User: The target is the DUF1311 domain-containing protein from Synechococcus sp. HK01-R.

Target sequence: MRQLLIVGALALVPQPAAAQPARIQCPGATTPQMRYCAAKSWEQSDAQLRQKVGKRLMEQWHEATKALCSYAYAPYKDGTIYPQMVVGCDDRLNRALLKEFRRRASP

Starting nanobody: QVQLQESGGGLVQPGGSLRLSCAASGDIDDIARLGWYRQSPGKQRELVATIFLRAGPFHVYSVKGRFTISRENAKNAWYLQMNSLKPEDTGVYYCHARLFSGRNSWGQGTQVTVSS

Computed backbone of the complex, before any changes:
């Protein structure tokens, strides 16, 4: 008996597809919610960049952006919003790099 | 692909504690964030807590201060420490991973029942 199609054909399979995660409304009203929303935005830009950049360069990019964004926001490192400042910086750098790739693809 | 396996569920008295574990295998370097969701009877699956690669942990308001998510990178595992459990915490708990590709990976779920 072939079981192969169940995994693919049932992407709407009851447990994952039928259940909807609790939603956090962005940009968020509280510090934890704002951090959640900034992180979600970074995940989106990171996913897009990975479609254009190989794994080795992505690892170097992650190291560089983390270090530079941490440096840029160092005066705020003891504050409660520091994590979302850094991840927001990471996200903006990703999107700047994506703009360069889009420019080349659609001159 | 990432495979997830939960453990640690069970029956516990109100006020008690449980620690859920999730073991991850496969392409674990592809994980962008990880977490725990739960589904109470008759309700939709809801986020409980998650760890973002870049932003760290987040806990929903209803469990903040009682539940703690943590990650053990050396074992490719993450945990949900659940303290001060209430009957309303009863449900099936699923470990979750969001991959950089945008795909979600789910465990099969572990039952947590809080009753006297």
């Amino acid at each position: 008996m072939r079981q192969l199609l169940i995994v693919g054909a049932l992407a709407l399979v009851p447990q994952p597809a039928a259940a909807q995660p609790a939603r956090i409304q962005c940009p968020g009203a509280t510090t934890p919610q704002m951090r959640y929303c900034a992180a979600k935005s970074w995940e989106q830009s990171d996913a897009q960049l990975r479609q254009k950049v190989g794994k080795r360069l992505m690892e170097q990019w992650h190291e560089a952006t983390k270090a530079l964004c941490s440096y840029a926001y160092a005066p705020y490192k003891d504050g409660t919003i520091y994590p979302q400042m850094v991840v927001g910086c990471d996200d903006r750098l990703n999107r700047a790099l994506l703009k360069e790739f889009r420019r080349r693809a659609s001159p | 692909q990432v495979q997830l396996q939960e453990s640690g569920g069970g029956l516990v008295q109100p006020g008690g504690s449980l620690r859920l574990s999730c073991a991850a295998s496969g392409d674990i370097d592809d994980i962008a964030r990880l977490g725990w969701y739960r589904q109470s009877p008759g309700k939709q699956r809801e986020l409980v807590a998650t760890i973002f690669l870049r932003a760290g942990p987040f806990h929903v308001y209803s469990v903040k201060g009682r539940f703690t998510i943590s990650r053990e990178n050396a074992k490719n595992a993450w945990y949900l420490q659940m303290n001060s459990l209430k009957p309303e915490d009863t449900g099936v708990y699923y470990c979750h991973a969001r991959l950089f590709s945008g795909r979600n990976s789910w465990g099969q779920g572990t039952q947590v029942t809080v009753s006297s």

Advisor: All structures and binding effects here are computed predictions, not experimental measurements.

User: Numbering each chain sequentially, the first step is F58G/S101D, in the binder's CDR2 and CDR3. The start has no reliable pose to show what either residue touches. What happens?

Advisor: Predicted affinity increases, making this the reference. G58 grazes target R35 and P83, while D101 has no lasting contact. These sparse contacts do not explain the gain or show which change matters.

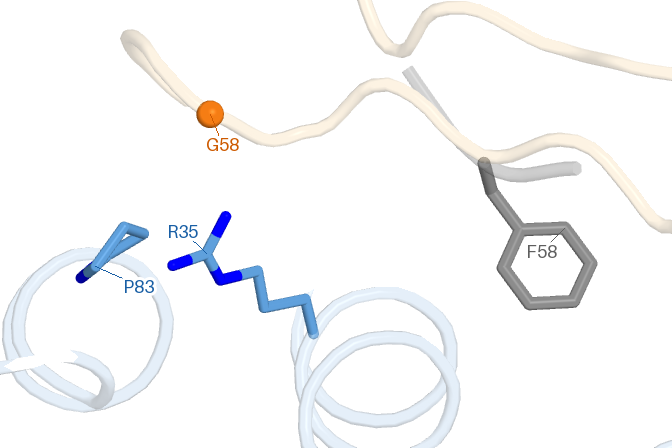
F58G near target R35 and P83, with the old binder overlaid on the new pose, the old residue gray, the new orange and the target's blue. Dashes in these pictures mark polar contacts in a single prediction; some don't hold up in repeat predictions, and the text doesn't count them.

User: In CDR2, F52 rests against target Y36, A39 and K40. What does F52R do?

Advisor: Predicted affinity decreases sharply, and the reference stands. The variant has no dependable pose. A positive charge may be unwelcome beside target K40.

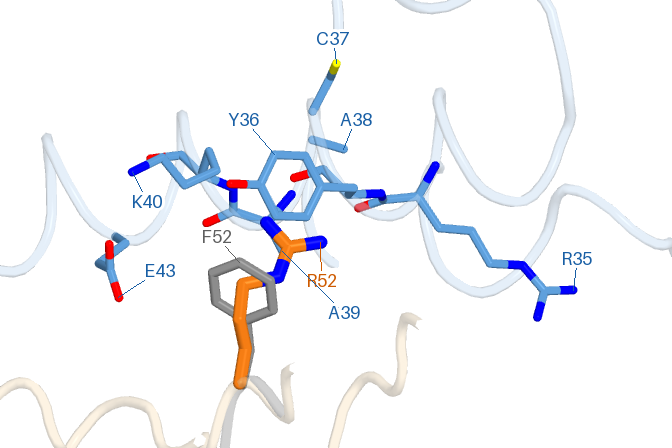
F52R overlaid on the earlier pose, near target Y36, A39, K40 and E43.

User: And A55L? This CDR2 alanine touches target W42, and its backbone hydrogen-bonds to target K66.

Advisor: Predicted affinity increases, so L55 is kept. The binder shifts, placing the leucine against target R35, A39, P83 and V87, where it probably buries more nonpolar surface. Binder R54 gains contacts with target T65 and K66 and rearranges its hydrogen bonding to H62, while binder H59 loses contacts with target A39 and P83.

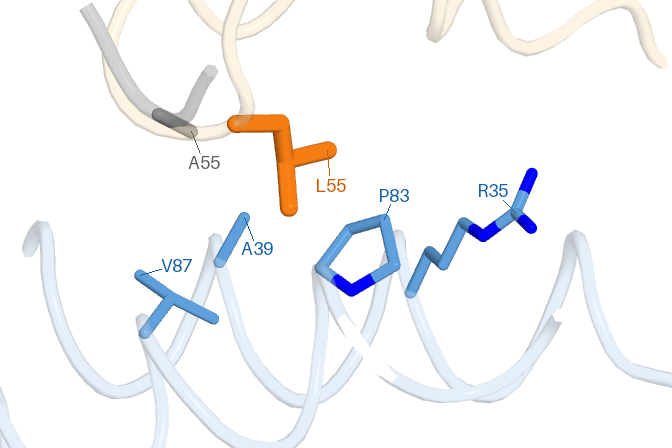
A55L beside target R35, A39, P83 and V87, with the old binder overlaid on the new pose.

User: Next is L53K/R54V in CDR2. L53 has no stable contact. R54 lies against target W42, H62 and the like-charged K66, hydrogen-bonds with H62, T65 and K66, and forms a salt bridge with D90.

Advisor: There is a large decrease in predicted affinity, and neither change stays. No reliable pose emerges. Valine cannot form the salt bridge, a plausible cause, though the added lysine may contribute.

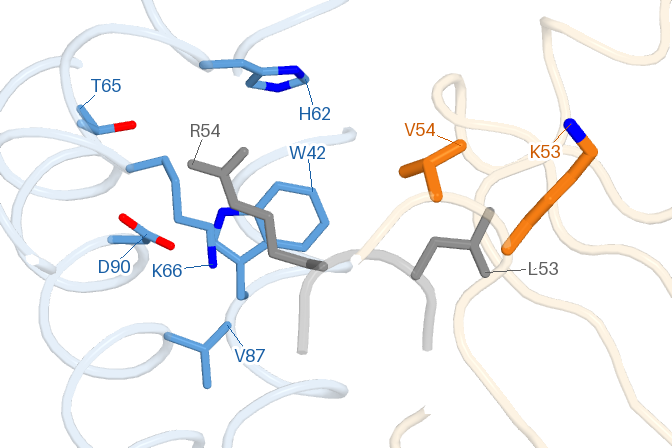
L53K/R54V overlaid on the earlier pose, near target W42, H62, K66 and D90.

User: What about F100A in CDR3? F100 contacts target W42, R50 and H62, with a hydrogen bond from its backbone to R50.

Advisor: This increases predicted affinity and becomes the reference. A100 touches only target R50, the pose moves, and binder H59 meets target R35. The bulky ring may have hindered a better overall fit.

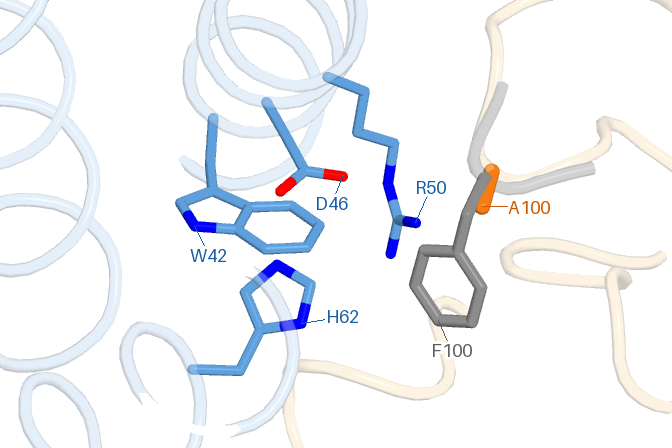
F100A with target W42, D46, R50 and H62.

User: How does R33Q/L55V fare? R33, in CDR1, forms a salt bridge with target E43 and sits near the positive K40. L55 contacts target R35, A39, P83 and V87.

Advisor: Predicted affinity decreases greatly, so the pair is dropped. The binder cannot be placed with confidence. Glutamine lacks the charge for the salt bridge and valine has less reach than leucine, so either could be responsible.

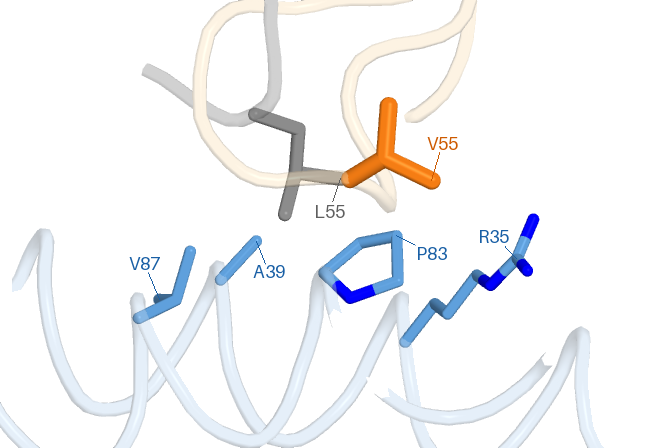
L55V with target R35, A39, P83 and V87.

User: In CDR3, D101 brushes target A47 and R50, and G102 brushes target A47. What follows from D101L/G102A?

Advisor: A steep decrease in predicted affinity leaves the reference unchanged. There is no trustworthy pose, and such light contacts do not explain the loss. The loop may need glycine's flexibility or aspartate's polarity.

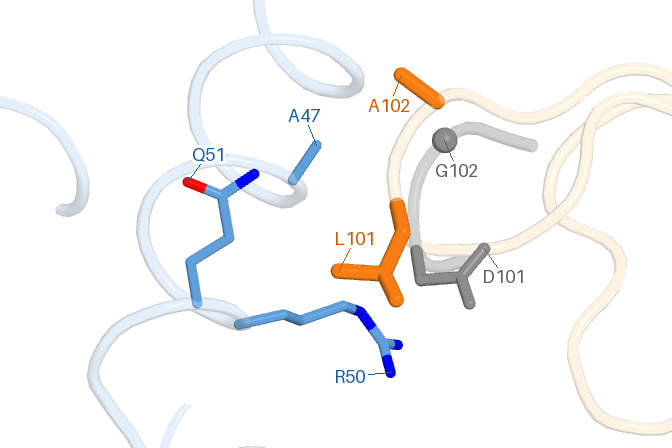
D101L/G102A with target A47, R50 and Q51.

User: Back in CDR2, what about F52T/G58Y? F52 now lies against target Y36, A39, K40 and E43, while G58 has no persistent contact.

Advisor: Predicted affinity increases greatly, and both changes carry forward. In a shifted pose, Y58 nestles against target I24, P32, Q33 and Y36, and T52 touches target A39. Binder A32, R33 and R54 gain packing against target E43, K40 and V87 respectively, though R54 loses its hydrogen bonds to target H62 and T65. The tyrosine plausibly covers fresh surface while the smaller threonine lets the binder settle, but this step cannot separate their effects.

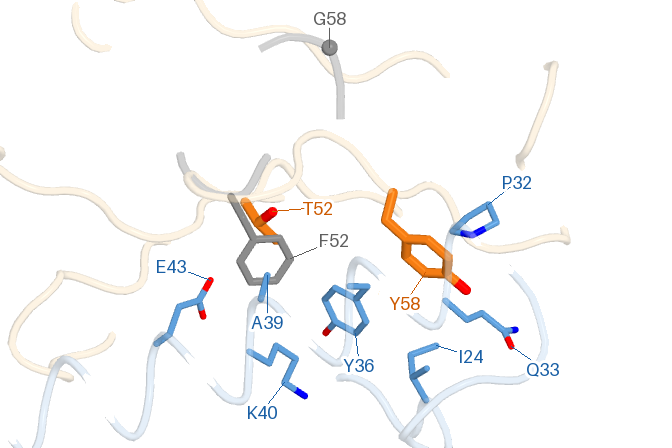
F52T/G58Y with target I24, P32, Q33, Y36 and A39.

User: Then comes R54Q/R98Q. R54 contacts target W42 and V87 and pairs with D90. R98, in CDR3, forms a salt bridge with target E43 and hydrogen-bonds to its backbone.

Advisor: Predicted affinity decreases markedly, so both arginines stay. The pose moves, with Q54 touching only target W42 and Q98 just skimming target E43. Losing the salt bridges is the likely cause, though each one's share is unknown.

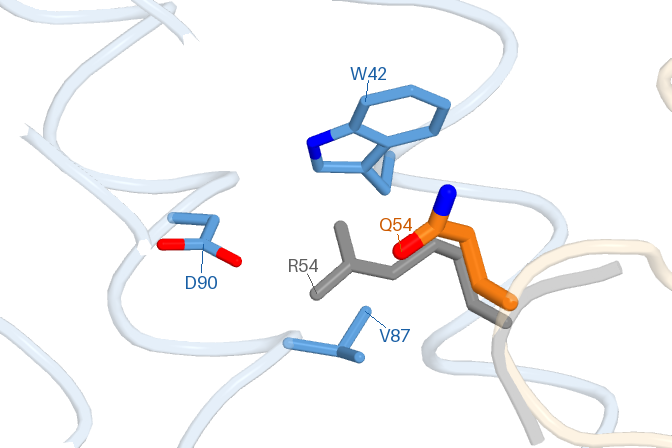
R54Q with target W42, V87 and D90.

User: What does R54V do alone, replacing the arginine that meets target W42, V87 and D90?

Advisor: It decreases predicted affinity and is not kept. V54 sits against target A39, W42 and V87 but makes no salt bridge with D90. Nonpolar contact apparently cannot fully replace the charge pair.

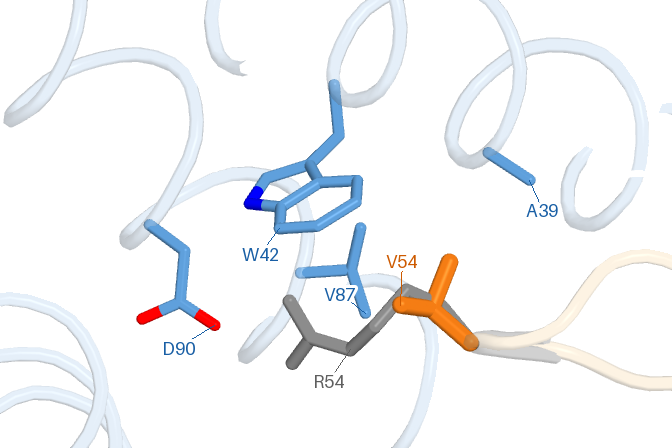
R54V with target A39, W42, V87 and D90.

User: And R33M? R33 lies along target K40 and E43, forming a salt bridge with the latter.

Advisor: The decrease in predicted affinity is large, and R33 remains. The variant lacks a convincing pose. Methionine is long but neutral, which suggests that the charge facing target E43 matters.

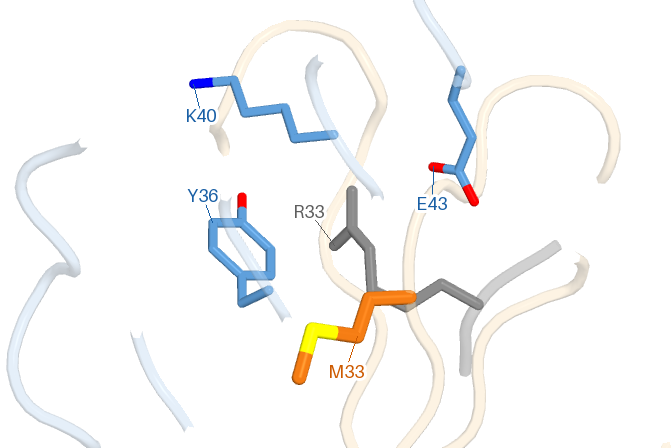
R33M with target Y36, K40 and E43.

User: How about R54K/L55K? R54 has its salt bridge to target D90, and L55 now contacts target R35, A38, A39, P83, Q84 and V87.

Advisor: Predicted affinity decreases strongly, and the reference holds. No pose is well supported. K55 would bring charge into a largely nonpolar patch beside target R35, while K54 keeps the charge but lacks arginine's flat, hydrogen-bonding tip. Either may hurt.

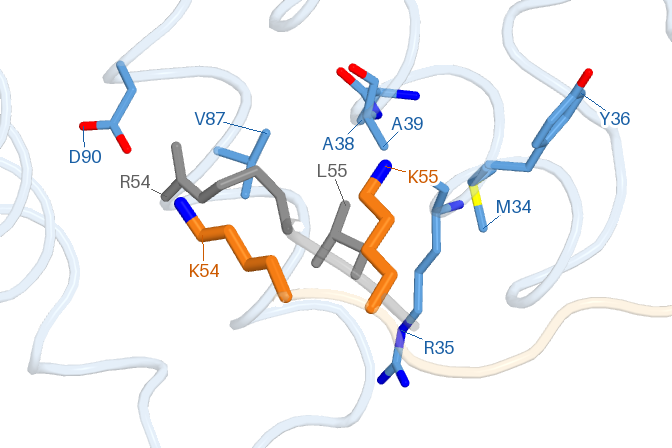
R54K/L55K overlaid on the earlier pose, near target R35, A38, A39, V87 and D90.

User: The next step is R33S/T52F. R33 contacts target K40 and pairs with E43, and T52 touches target A39.

Advisor: Together they decrease predicted affinity substantially and are discarded. S33 hydrogen-bonds to target E43, and F52 spreads over target Y36, A39, K40 and E43. A neutral hydrogen bond is probably a poor substitute for the salt bridge, although the restored ring may also carry a cost.

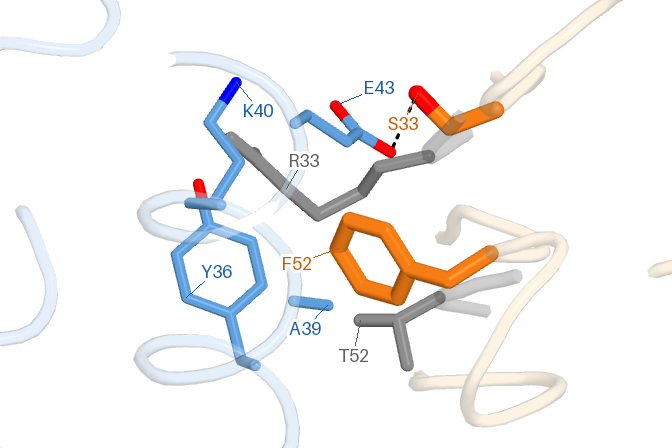
R33S/T52F with target Y36, A39, K40 and E43.

User: What of R54L/L55V? R54 meets target W42, V87 and D90, and L55 covers the patch around target A39 and P83.

Advisor: Predicted affinity decreases steeply, so neither is adopted. The binder's placement becomes uncertain. Leucine cannot pair with target D90, and valine may underfill the neighboring patch. L55V never appears alone, so its own cost is unclear.

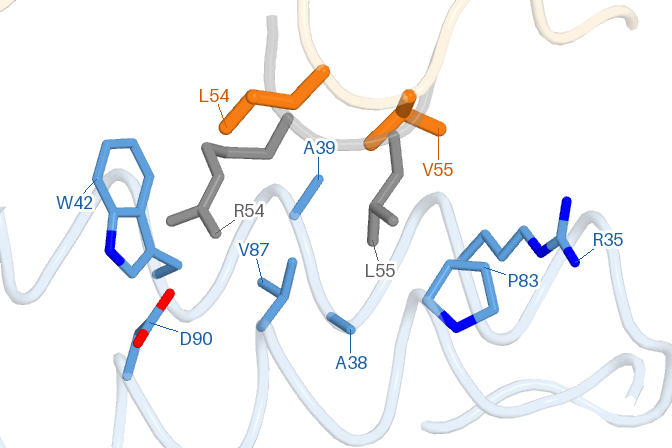
R54L/L55V overlaid on the earlier pose, near target A39, W42, P83, V87 and D90.

User: And R54Y/N104Y? R54 again starts against target W42, V87 and D90, while N104 in CDR3 has no consistent contact.

Advisor: This brings a large decrease in predicted affinity, and the reference is retained. Y54 touches the same target residues, with a hydrogen bond to D90 replacing the salt bridge. Binder L55 loses target A38 and Q84, and Y104 finds no steady partner. Lost charge and looser packing could explain it, though an indirect effect of Y104 is possible.

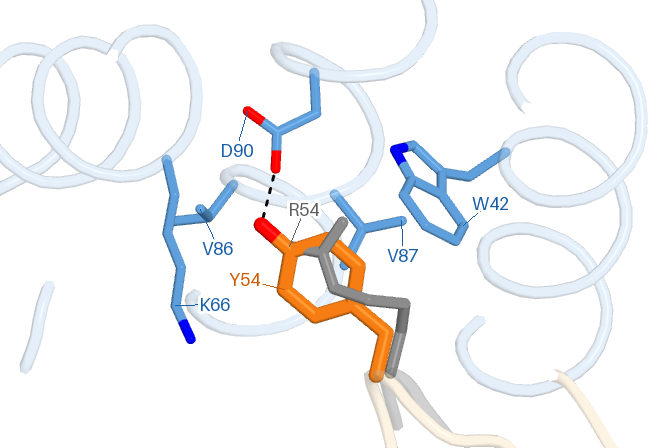
R54Y with target W42, V87 and D90.

User: What does T52S do, given that T52 rests on target A39?

Advisor: Predicted affinity decreases, so threonine stays. S52 only grazes target A39 and E43, and binder A32 loses its contact with target E43. Threonine's methyl group seems to keep this region snug.

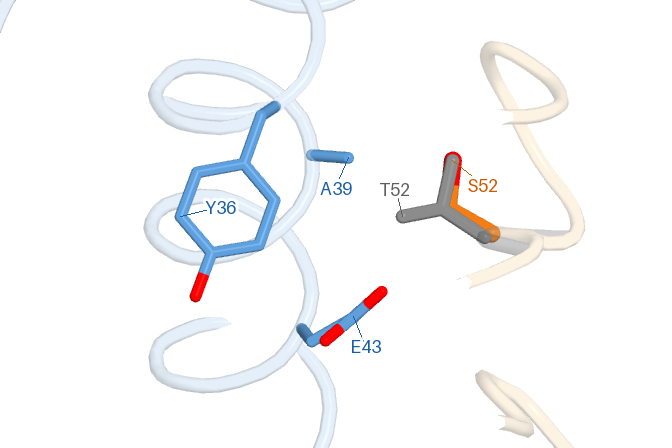
T52S with target Y36, A39 and E43.

User: Which design is best overall, and what does this target want from a binder?

Advisor: The best carries F52T/A55L/F58Y/F100A/S101D, with a large increase in predicted affinity over the start.

Its sequence: QVQLQESGGGLVQPGGSLRLSCAASGDIDDIARLGWYRQSPGKQRELVATITLRLGPYHVYSVKGRFTISRENAKNAWYLQMNSLKPEDTGVYYCHARLADGRNSWGQGTQVTVSS

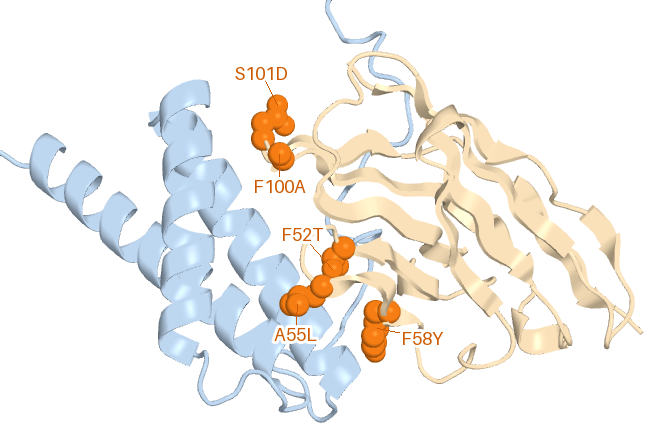
The final complex, with the target pale blue, the binder pale orange and side chains that differ from the start as orange spheres.

The predictions favor arginines facing the acidic residues of this mostly helical site: binder R33 and R98 at target E43, and binder R54 at target D90. Single changes support R33 and R54, while the evidence for R98 comes from a paired change.

They also favor well-sized packing residues in CDR2: leucine at 55 for the patch around target A39, P83 and V87, tyrosine at 58 against target I24, P32, Q33 and Y36, and threonine at 52 on target A39. In CDR3, a small alanine at 100 is preferred to phenylalanine beside target R50. Binder T50 and framework L47 add contact with target Y36, and binder A32 with target E43, though none is varied.

The predictions argue against neutralizing those arginines or putting arginine or serine at binder position 52. On the less certain evidence of paired changes, they also discourage shortening or charging L55 and replacing D101 and G102 with nonpolar residues.